The starting design was a 64-residue minibinder modelled against the archaeal pre-16S rRNA-processing nuclease YqgF, with its strands and loops lying across a largely helical, nonpolar patch. All structures and binding outcomes described here were computed rather than measured.

Target sequence: MAYRLLQVLEKKGVSPVLVDVSDPLPDPDGWWFGTPREVETFAGNGVAADAESVNDAVEEWWRRYRKRPTIQRLVVGIDPGPRPGCAWLGDDAILGKTSLESIEAAVHHVRSLKSLHGPIEVLVRVGHGAPVQRDRFINAALQHGWSVEVVNEHRTSQGGSRHEHEASALKIAQKSGDEVREWRTIAPTDGEVKDWQRRSRRASKGAITISTALATAVCMGAMTMAQALLASGYSSSGVETAD

Starting binder sequence: MSYILRIEFELENGTTETVEFEIDEDADNPPPTPLHARSPDGKVTRIRVRRFPSRAAWEAARRR

In silico complex, binder last:
């Protein structure tokens, strides 16, 4: 059991201390693992485990450990781009970092972190690069009512490595930026507007193409494609109505 | 909970056109309910987005 427990904890990045049953705990408020009899016998934050339950015990503890008491301030750093890096701090302590699949996944992740940690304040800090992706994240964050700062990072990134994006996000999370309170105007090129119009043809299976005005609104995150199609009179049944 | 989203389009010809939806923020991926749906025609000089916390607030704003 002990060897397997150490392997499972090491995979999660935890460094346990082995304690003889006759010795006092190094931290009386710390978590510890023991047999069911030991957990019943000794006080403190014991987690019962045996040879068959080691994985389940660690996963249960990990779930409870991550549901620690409410923090005051959650700060999330975002390195924007097609695969954004994300790092988050709770009351200035680093809680985690990861790579994400999209800006939309980044917004969802911040919502999940808020739900998990129950902070009084949510602050998102977003890097200055990738301006379209950055500004879409900013607009979504403002819609959720989170505080937003843009961090100017002068760093040549080779891009592509998840570790590089995670490391960048952590630096962004730790650095004060410029506050943003207003919706970002995304000034799309004519080519970008036409690209959104092409996407509307695909989304409506060739039935309609949204106007340049509606495509501009979609581009800046003011509308979803579904909303733009409805404004154009498109029905999901394939019947068009014009207003 | 529902809210009303108003998108105002200022066009190059000096007119303003508005599109409005009722959004159910609690429902899992619902289609929006159009309240005032029109396809603005022309080049946009400015887009304004407003959020009304309730239908009552939206109706009060319409009366001026």
């Amino acid at each position: 059991m002990a060897y397997r427990l150490l392997q499972v904890l090491e995979k999660k990045g935890v460094s346990p201390v082995l304690v003889d049953v006759s010795d006092p705990l190094p931290d009386p408020d710390g978590w510890w693992f023991g047999t069911p009899r030991e957990v019943e016998t000794f006080a403190g934050n014991g987690v019962a485990a045996d040879a068959e339950s080691v994985n389940d015990a660690v996963e249960e503890w990990w779930r409870r450990y991550r549901k620690r008491p409410t923090i005051q301030r959650l700060v999330v750093g975002i390195d924007p781009g097609p695969r954004p890096g994300c790092a988050w701090l709770g009351d200035d302590a680093i809680l985690g970092k990861t790579s994400l699949e999209s800006i939309e996944a980044a917004v969802h992740h911040v919502r999940s972190l808020k739900s998990l940690h129950g902070p009084i304040e949510v602050l998102v800090r977003v890097g200055h690069g990738a301006p379209v992706q950055r500004d879409r994240f900013i607009n979504a964050a403002l819609q959720h009512g989170w505080s937003v700062e843009v961090v100017n990072e002068h760093r040549t990134s080779q891009g592509g490595s998840r570790h590089e994006h995670e490391a960048s996000a952590l630096k962004i999370a730790q650095k004060s930026g410029d506050e943003v309170r207003e919706w970002r105007t995304i000034a799309p090129t004519d080519g970008e507007v036409k690209d959104w119009q092409r996407r509307s043809r695909r989304a409506s299976k060739g039935a309609i193409t949204i106007s340049t005005a509606l495509a501009t609104a979609v581009c800046m995150g003011a509308m979803t494609m579904a909303q733009a199609l409805l404004a154009s009179g498109y029905s999901s049944s394939g019947v068009e109505t014009a207003d | 909970m529902s809210y009303i989203l108003r998108i105002e389009f200022e066009l190059e010809n000096g007119t303003t056109e508005t599109v409005e939806f009722e959004i159910d923020e609690d429902a899992d991926n619902p289609p929006p309910t159009p309240l005032h749906a029109r396809s603005p025609d022309g080049k946009v000089t400015r887009i304004r987005v407003r959020r009304f916390p309730s239908r009552a607030a939206w109706e009060a704003a319409r009366r001026r």

Binder residues Ile7, Phe9, Val19 and Phe21 gathered around target Met223. To one side, the binder's Pro40 loop covered target Ala213 and Leu214. The binder's fourth strand ran from target Thr216, Ala217 and Met220 toward Trp183 and Gln143.

The first mutant was L5N/P30I. Binder Leu5, on the first strand, had grazed target Ala222 and Gln227, while loop residue Pro30 had no consistent partner. Predicted affinity was essentially unchanged, and the starting design remained the current lead. The binder sat differently, but Asn5 only brushed target Ala222 and Ile30 found no lasting contact.

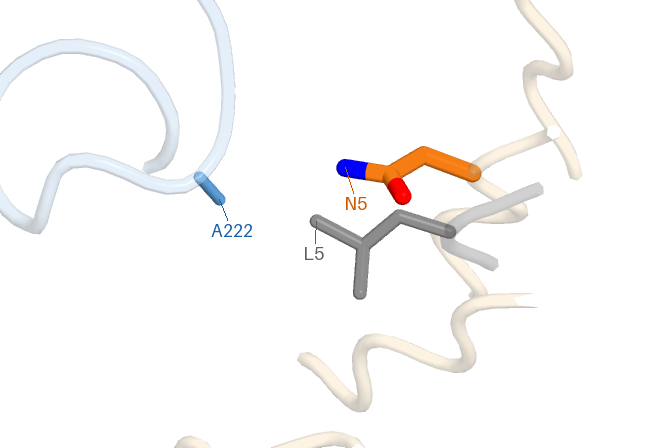
L5N is shown near target Ala222, with the old side chain gray, the new one orange and the target blue. The close-ups each come from a single predicted structure, whose polar contacts are dashed; the text goes by what most predictions agree on, which may be fewer bonds.

S39A altered a binder loop serine whose backbone hydrogen-bonded to that of target Ala231. The calculation had no clear preference, and the change was not kept. Ala39 lay loosely against target Leu214, Ala231 and Ser232, suggesting that the serine's polar contact contributed little here.

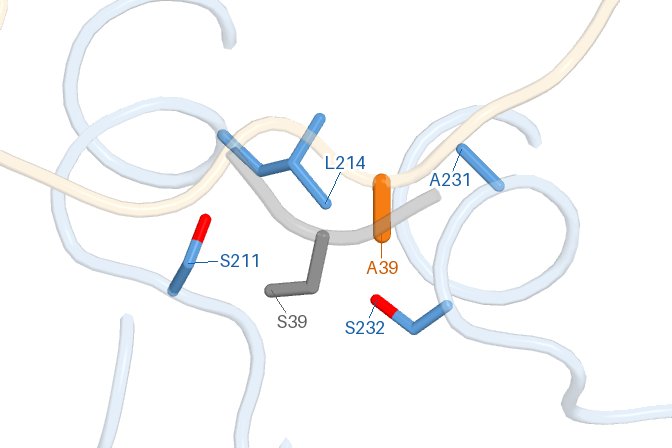
S39A is shown with target Ser211, Leu214, Ala231 and Ser232.

L5N/I7W paired the change at peripheral Leu5 with one at binder Ile7, which had rested on target Met223. Predicted affinity rose, and this mutant became the current lead. Trp7 spanned target Met223 and Gln227 and hydrogen-bonded to the Ala222 backbone, while Asn5 skimmed target Gln143. Binder Phe21 reached target Ala231 and binder Lys43 formed a salt bridge with target Asp190, although binder Val19 left Met223. The indole's broad face and hydrogen-bond donor offer a plausible explanation, but I7W was never tested alone.

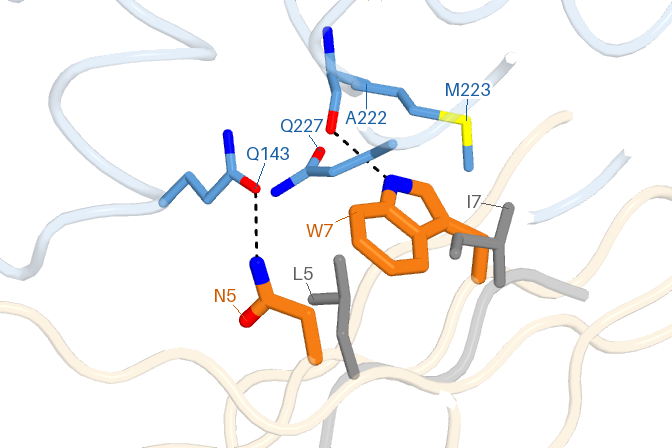
L5N/I7W is shown with target Gln143, Ala222, Met223 and Gln227.

I47E replaced a fourth-strand isoleucine that sat against target Thr216, Ala217 and Met220. Predicted affinity fell sharply, and the change was discarded. The binder could no longer be placed reliably, probably because burying a carboxylate on this mostly nonpolar surface would strip away its water without supplying a countercharge.

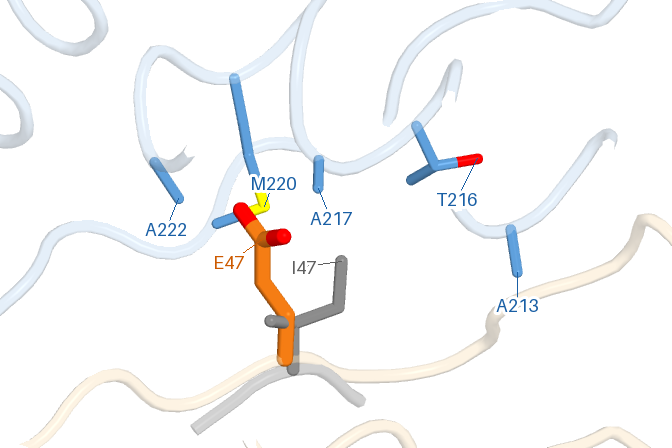
I47E is shown with target Thr216, Ala217 and Met220.

In P40Y/G42W, both changes fell in one binder loop. Pro40 had covered target Ala213 and Leu214 and made a backbone hydrogen bond to Ser211, while Gly42 lightly met target Thr212 and Ala213. The calculation strongly disfavored the pair, which was dropped. No dependable binding mode emerged; the loop may lack room for aromatic rings, or may need proline and glycine to turn.

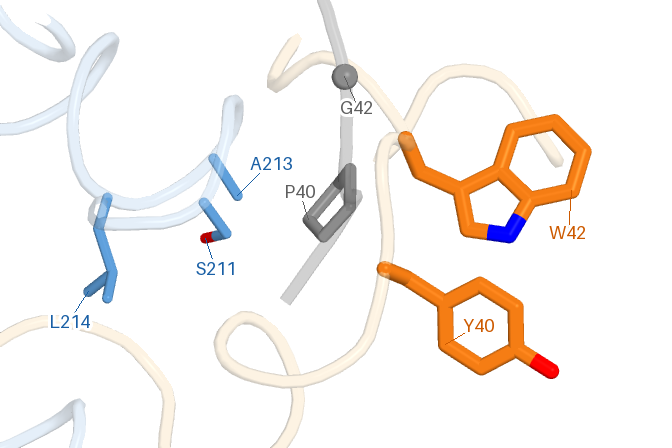
P40Y/G42W is shown with target Ser211, Ala213 and Leu214.

V49P changed a fourth-strand valine that engaged target Trp183 through packing and a backbone hydrogen bond. The mutant was favored and became the current lead. Pro49 gave up that bond but fitted against both Trp183 and Ala222 of the target, and the backbone of binder Arg50 bonded to target Gln143. Binder Val19 regained target Met223 and binder Val44 reached target Thr216, while the Lys43 salt bridge disappeared. The rigid ring may have held the strand in a shape suited to this surface.

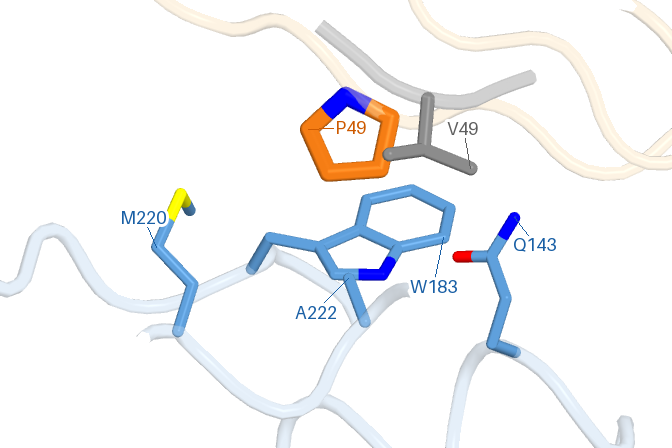
V49P is shown with target Gln143, Trp183, Met220 and Ala222.

D28S/P30E/R38E involved the binder's loops. Asp28 had no regular partner, Pro30 grazed target Arg111, and Arg38 grazed target Ala231. Predicted affinity rose, and all three changes were carried forward. Ser28 and Glu38 only brushed target Arg111 and Ala231, respectively, and Glu30 made no persistent contact. Binder Pro40 lost its bond to target Ser211, and binder Val44 left target Thr216. These contacts did not explain the gain.

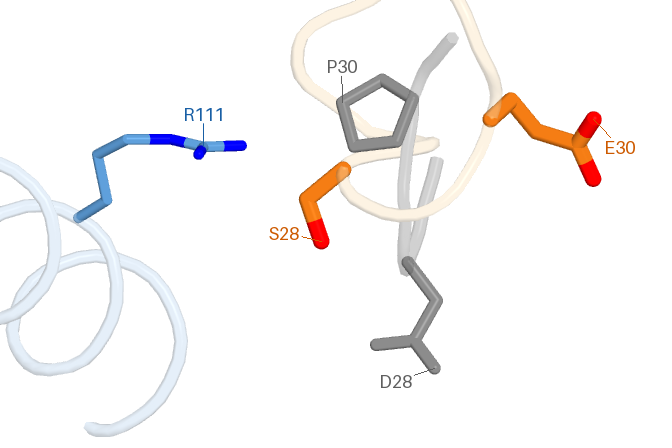
D28S and P30E are shown near target Arg111.

Next came R6V/P40T/R51S. Binder Arg6 had skimmed target Gln143, Pro40 had covered target Ala213 and Leu214, and Arg51 had stretched over target His144, Gly145 and Trp183. A steep fall in predicted affinity left the current lead in place. The mutant's position was uncertain. Serine is probably too short to replace the arginine's packing, and threonine may have loosened the loop, but the effects could not be separated.

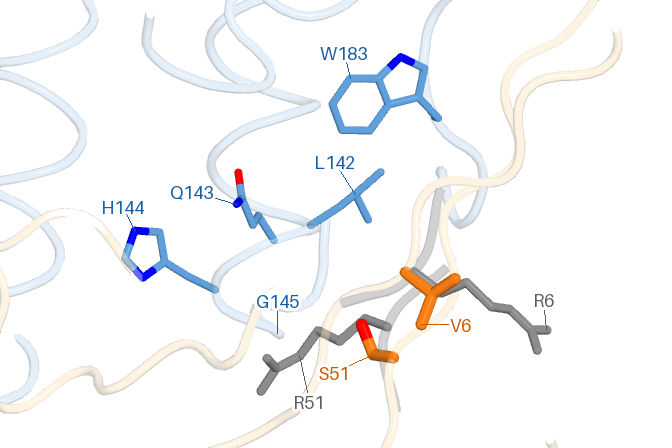
R6V and R51S are shown with target Gln143, His144, Gly145 and Trp183.

V19R/F21L/E38S altered the binder's second strand, where Val19 met target Met223 and Phe21 lay across target Gln227, Leu230 and Ala231, along with loop residue Glu38 at the edge of Ala231. The combination was heavily disfavored and set aside. It yielded no trustworthy complex. Either a charge beside target Met223 or the loss of the aromatic ring could have disrupted the nonpolar center.

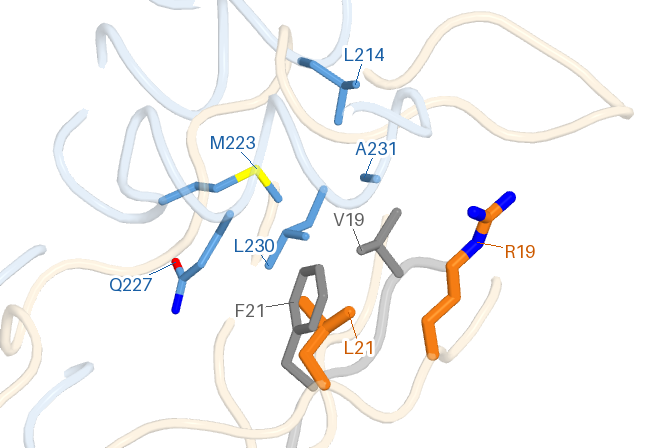
V19R and F21L are shown with target Met223, Gln227, Leu230 and Ala231.

F21H/P40F/V44W changed the same binder phenylalanine, together with Pro40 and Val44, which both rested on target Ala213. Predicted affinity fell far below that of the current lead, which was retained. The binder had no convincing placement. Histidine is more polar than phenylalanine, and the larger loop residues may have crowded the target helix.

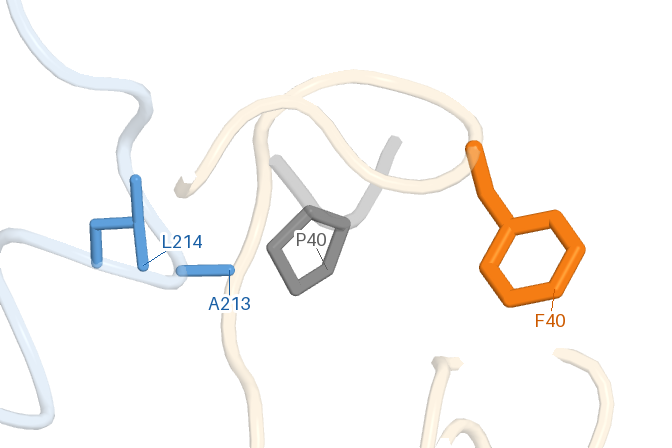
P40F is shown with target Ala213 and Leu214.

In F9L/F21Y/A37S, binder Phe9 had contacted target Ala213, Ala217 and Met223, while binder Phe21 and Ala37 shared target Ala231. The calculation strongly disfavored this mutant, and it was not kept. No reliable arrangement was found. Leucine may have underfilled the space over the target's alanines, or the added hydroxyls may have been buried without partners.

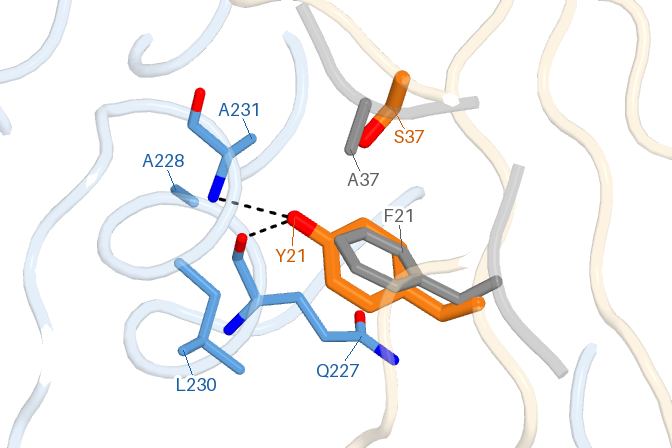
F21Y and A37S are shown with target Gln227, Leu230 and Ala231.

N5K/P49V replaced binder Asn5, which by now hydrogen-bonded to the backbone and side chain of target Gln143, and Pro49, which lay on target Trp183 and Ala222. Predicted affinity dropped steeply, and the current lead stood. The binder shifted, leaving both new residues only grazing target Ala222. Binder Trp7, Glu25 and Ser39 lost interactions with target Gln143, Lys114 and Ala231, respectively. Undoing the favored proline probably contributed, though lysine may also have been a poor substitute for the compact amide.

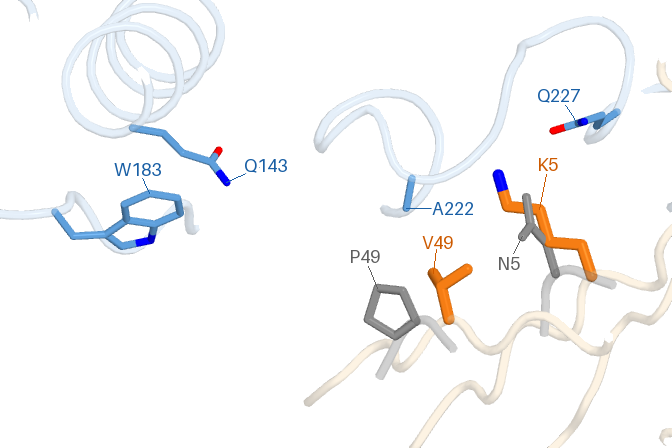
N5K/P49V is shown with target Gln143, Trp183, Ala222 and Gln227.

W7Y/I23N/S28E followed. Binder Trp7 had nestled among target Gln143, Ala222, Met223 and Gln227, whereas Ile23 and Ser28 only skimmed target Gln227 and Arg111, respectively. The mutant was disfavored by a wide margin and dropped. Its binding mode was unresolved. Tyrosine may not reproduce the indole's shape or its bond to the target backbone, although the other changes could have mattered.

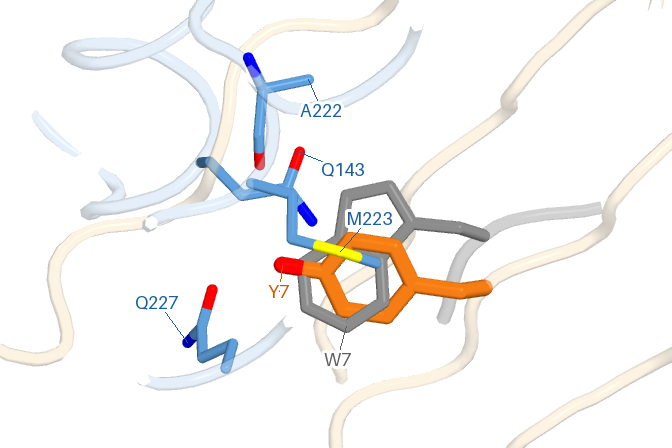
W7Y is shown with target Gln143, Ala222, Met223 and Gln227.

In P32Q/S39D/F52Y, binder Pro32 had leaned on target Leu230, Ser39 had hydrogen-bonded to target Ser211 and Ala231, and Phe52 had no stable contact. Predicted affinity stayed about level, so the changes were not adopted. Gln32 packed against and bonded to target Gln227, Asp39 kept only the Ser211 bond, and Tyr52 remained unengaged. Binder Glu30 gained a salt bridge with target Arg111. Gains and losses may have roughly cancelled.

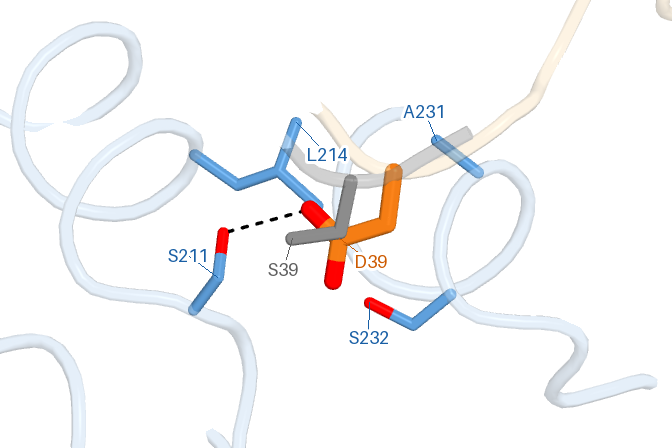
S39D is shown with target Ser211, Leu214, Ala231 and Ser232.

E25K/E38D changed binder loop residues Glu25, which formed a salt bridge with target Lys114, and Glu38, which brushed target Ala231. The result was a large fall in predicted affinity, and neither change was kept. Neither new residue held a contact, and the binder moved, losing the Ser39 hydrogen bonds and the packing of Ile47 against target Met220. Charge reversal opposite target Lys114 was a likely cause, but was not isolated.

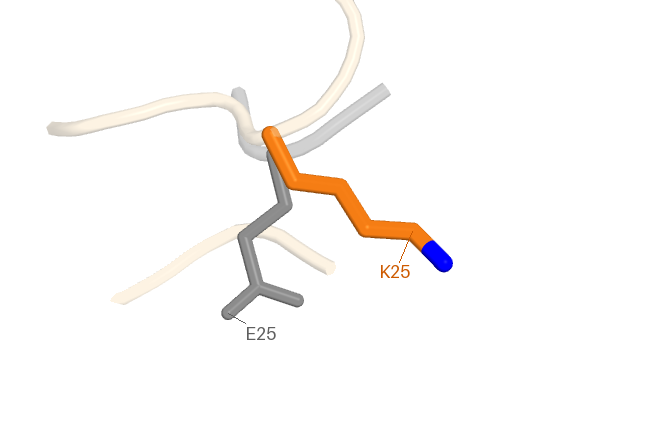
E25K is shown on the binder, with no target residue near enough to be drawn.

The best design overall carried L5N/I7W/D28S/P30E/R38E/V49P. Its predicted affinity was far above that of the starting design, and its interface was modelled with confidence.

Final binder sequence: MSYINRWEFELENGTTETVEFEIDEDASNEPPTPLHAESPDGKVTRIRPRRFPSRAAWEAARRR

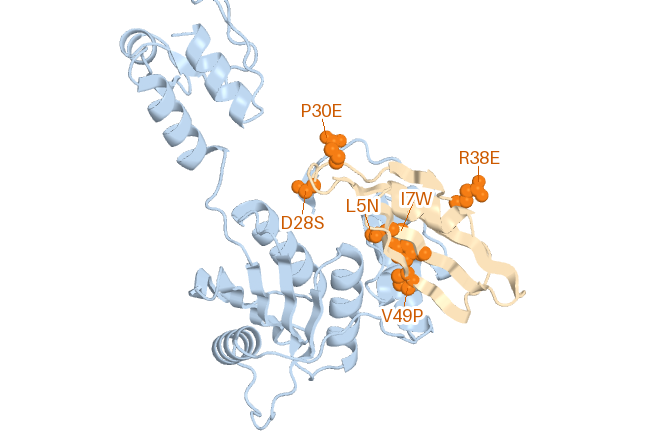
The final complex is shown with the target pale blue, the binder pale orange and the side chains that differ from the start as orange spheres.

The predictions favored a nonpolar binder face around target Met223 and its flanking helices, with tryptophan at position 7 to pack and hydrogen-bond, phenylalanines at 9 and 21, and aliphatic residues at 19 and 47. Proline was preferred to valine at binder position 49, beside target Trp183. Around this center, the favored binder had Asn5 bonding to target Gln143, Arg51 lying over target Trp183, acidic Glu25 facing target Lys114, and compact Pro40 and Val44 on target Ala213. Binder position 39 was comparatively tolerant.

The clearest thing to avoid was a negative charge at binder position 47. Mutants that replaced binder Phe21 or Pro40, shrank Trp7, or reversed the charge of Glu25 were also strongly disfavored, although each of those warnings rests on combined changes.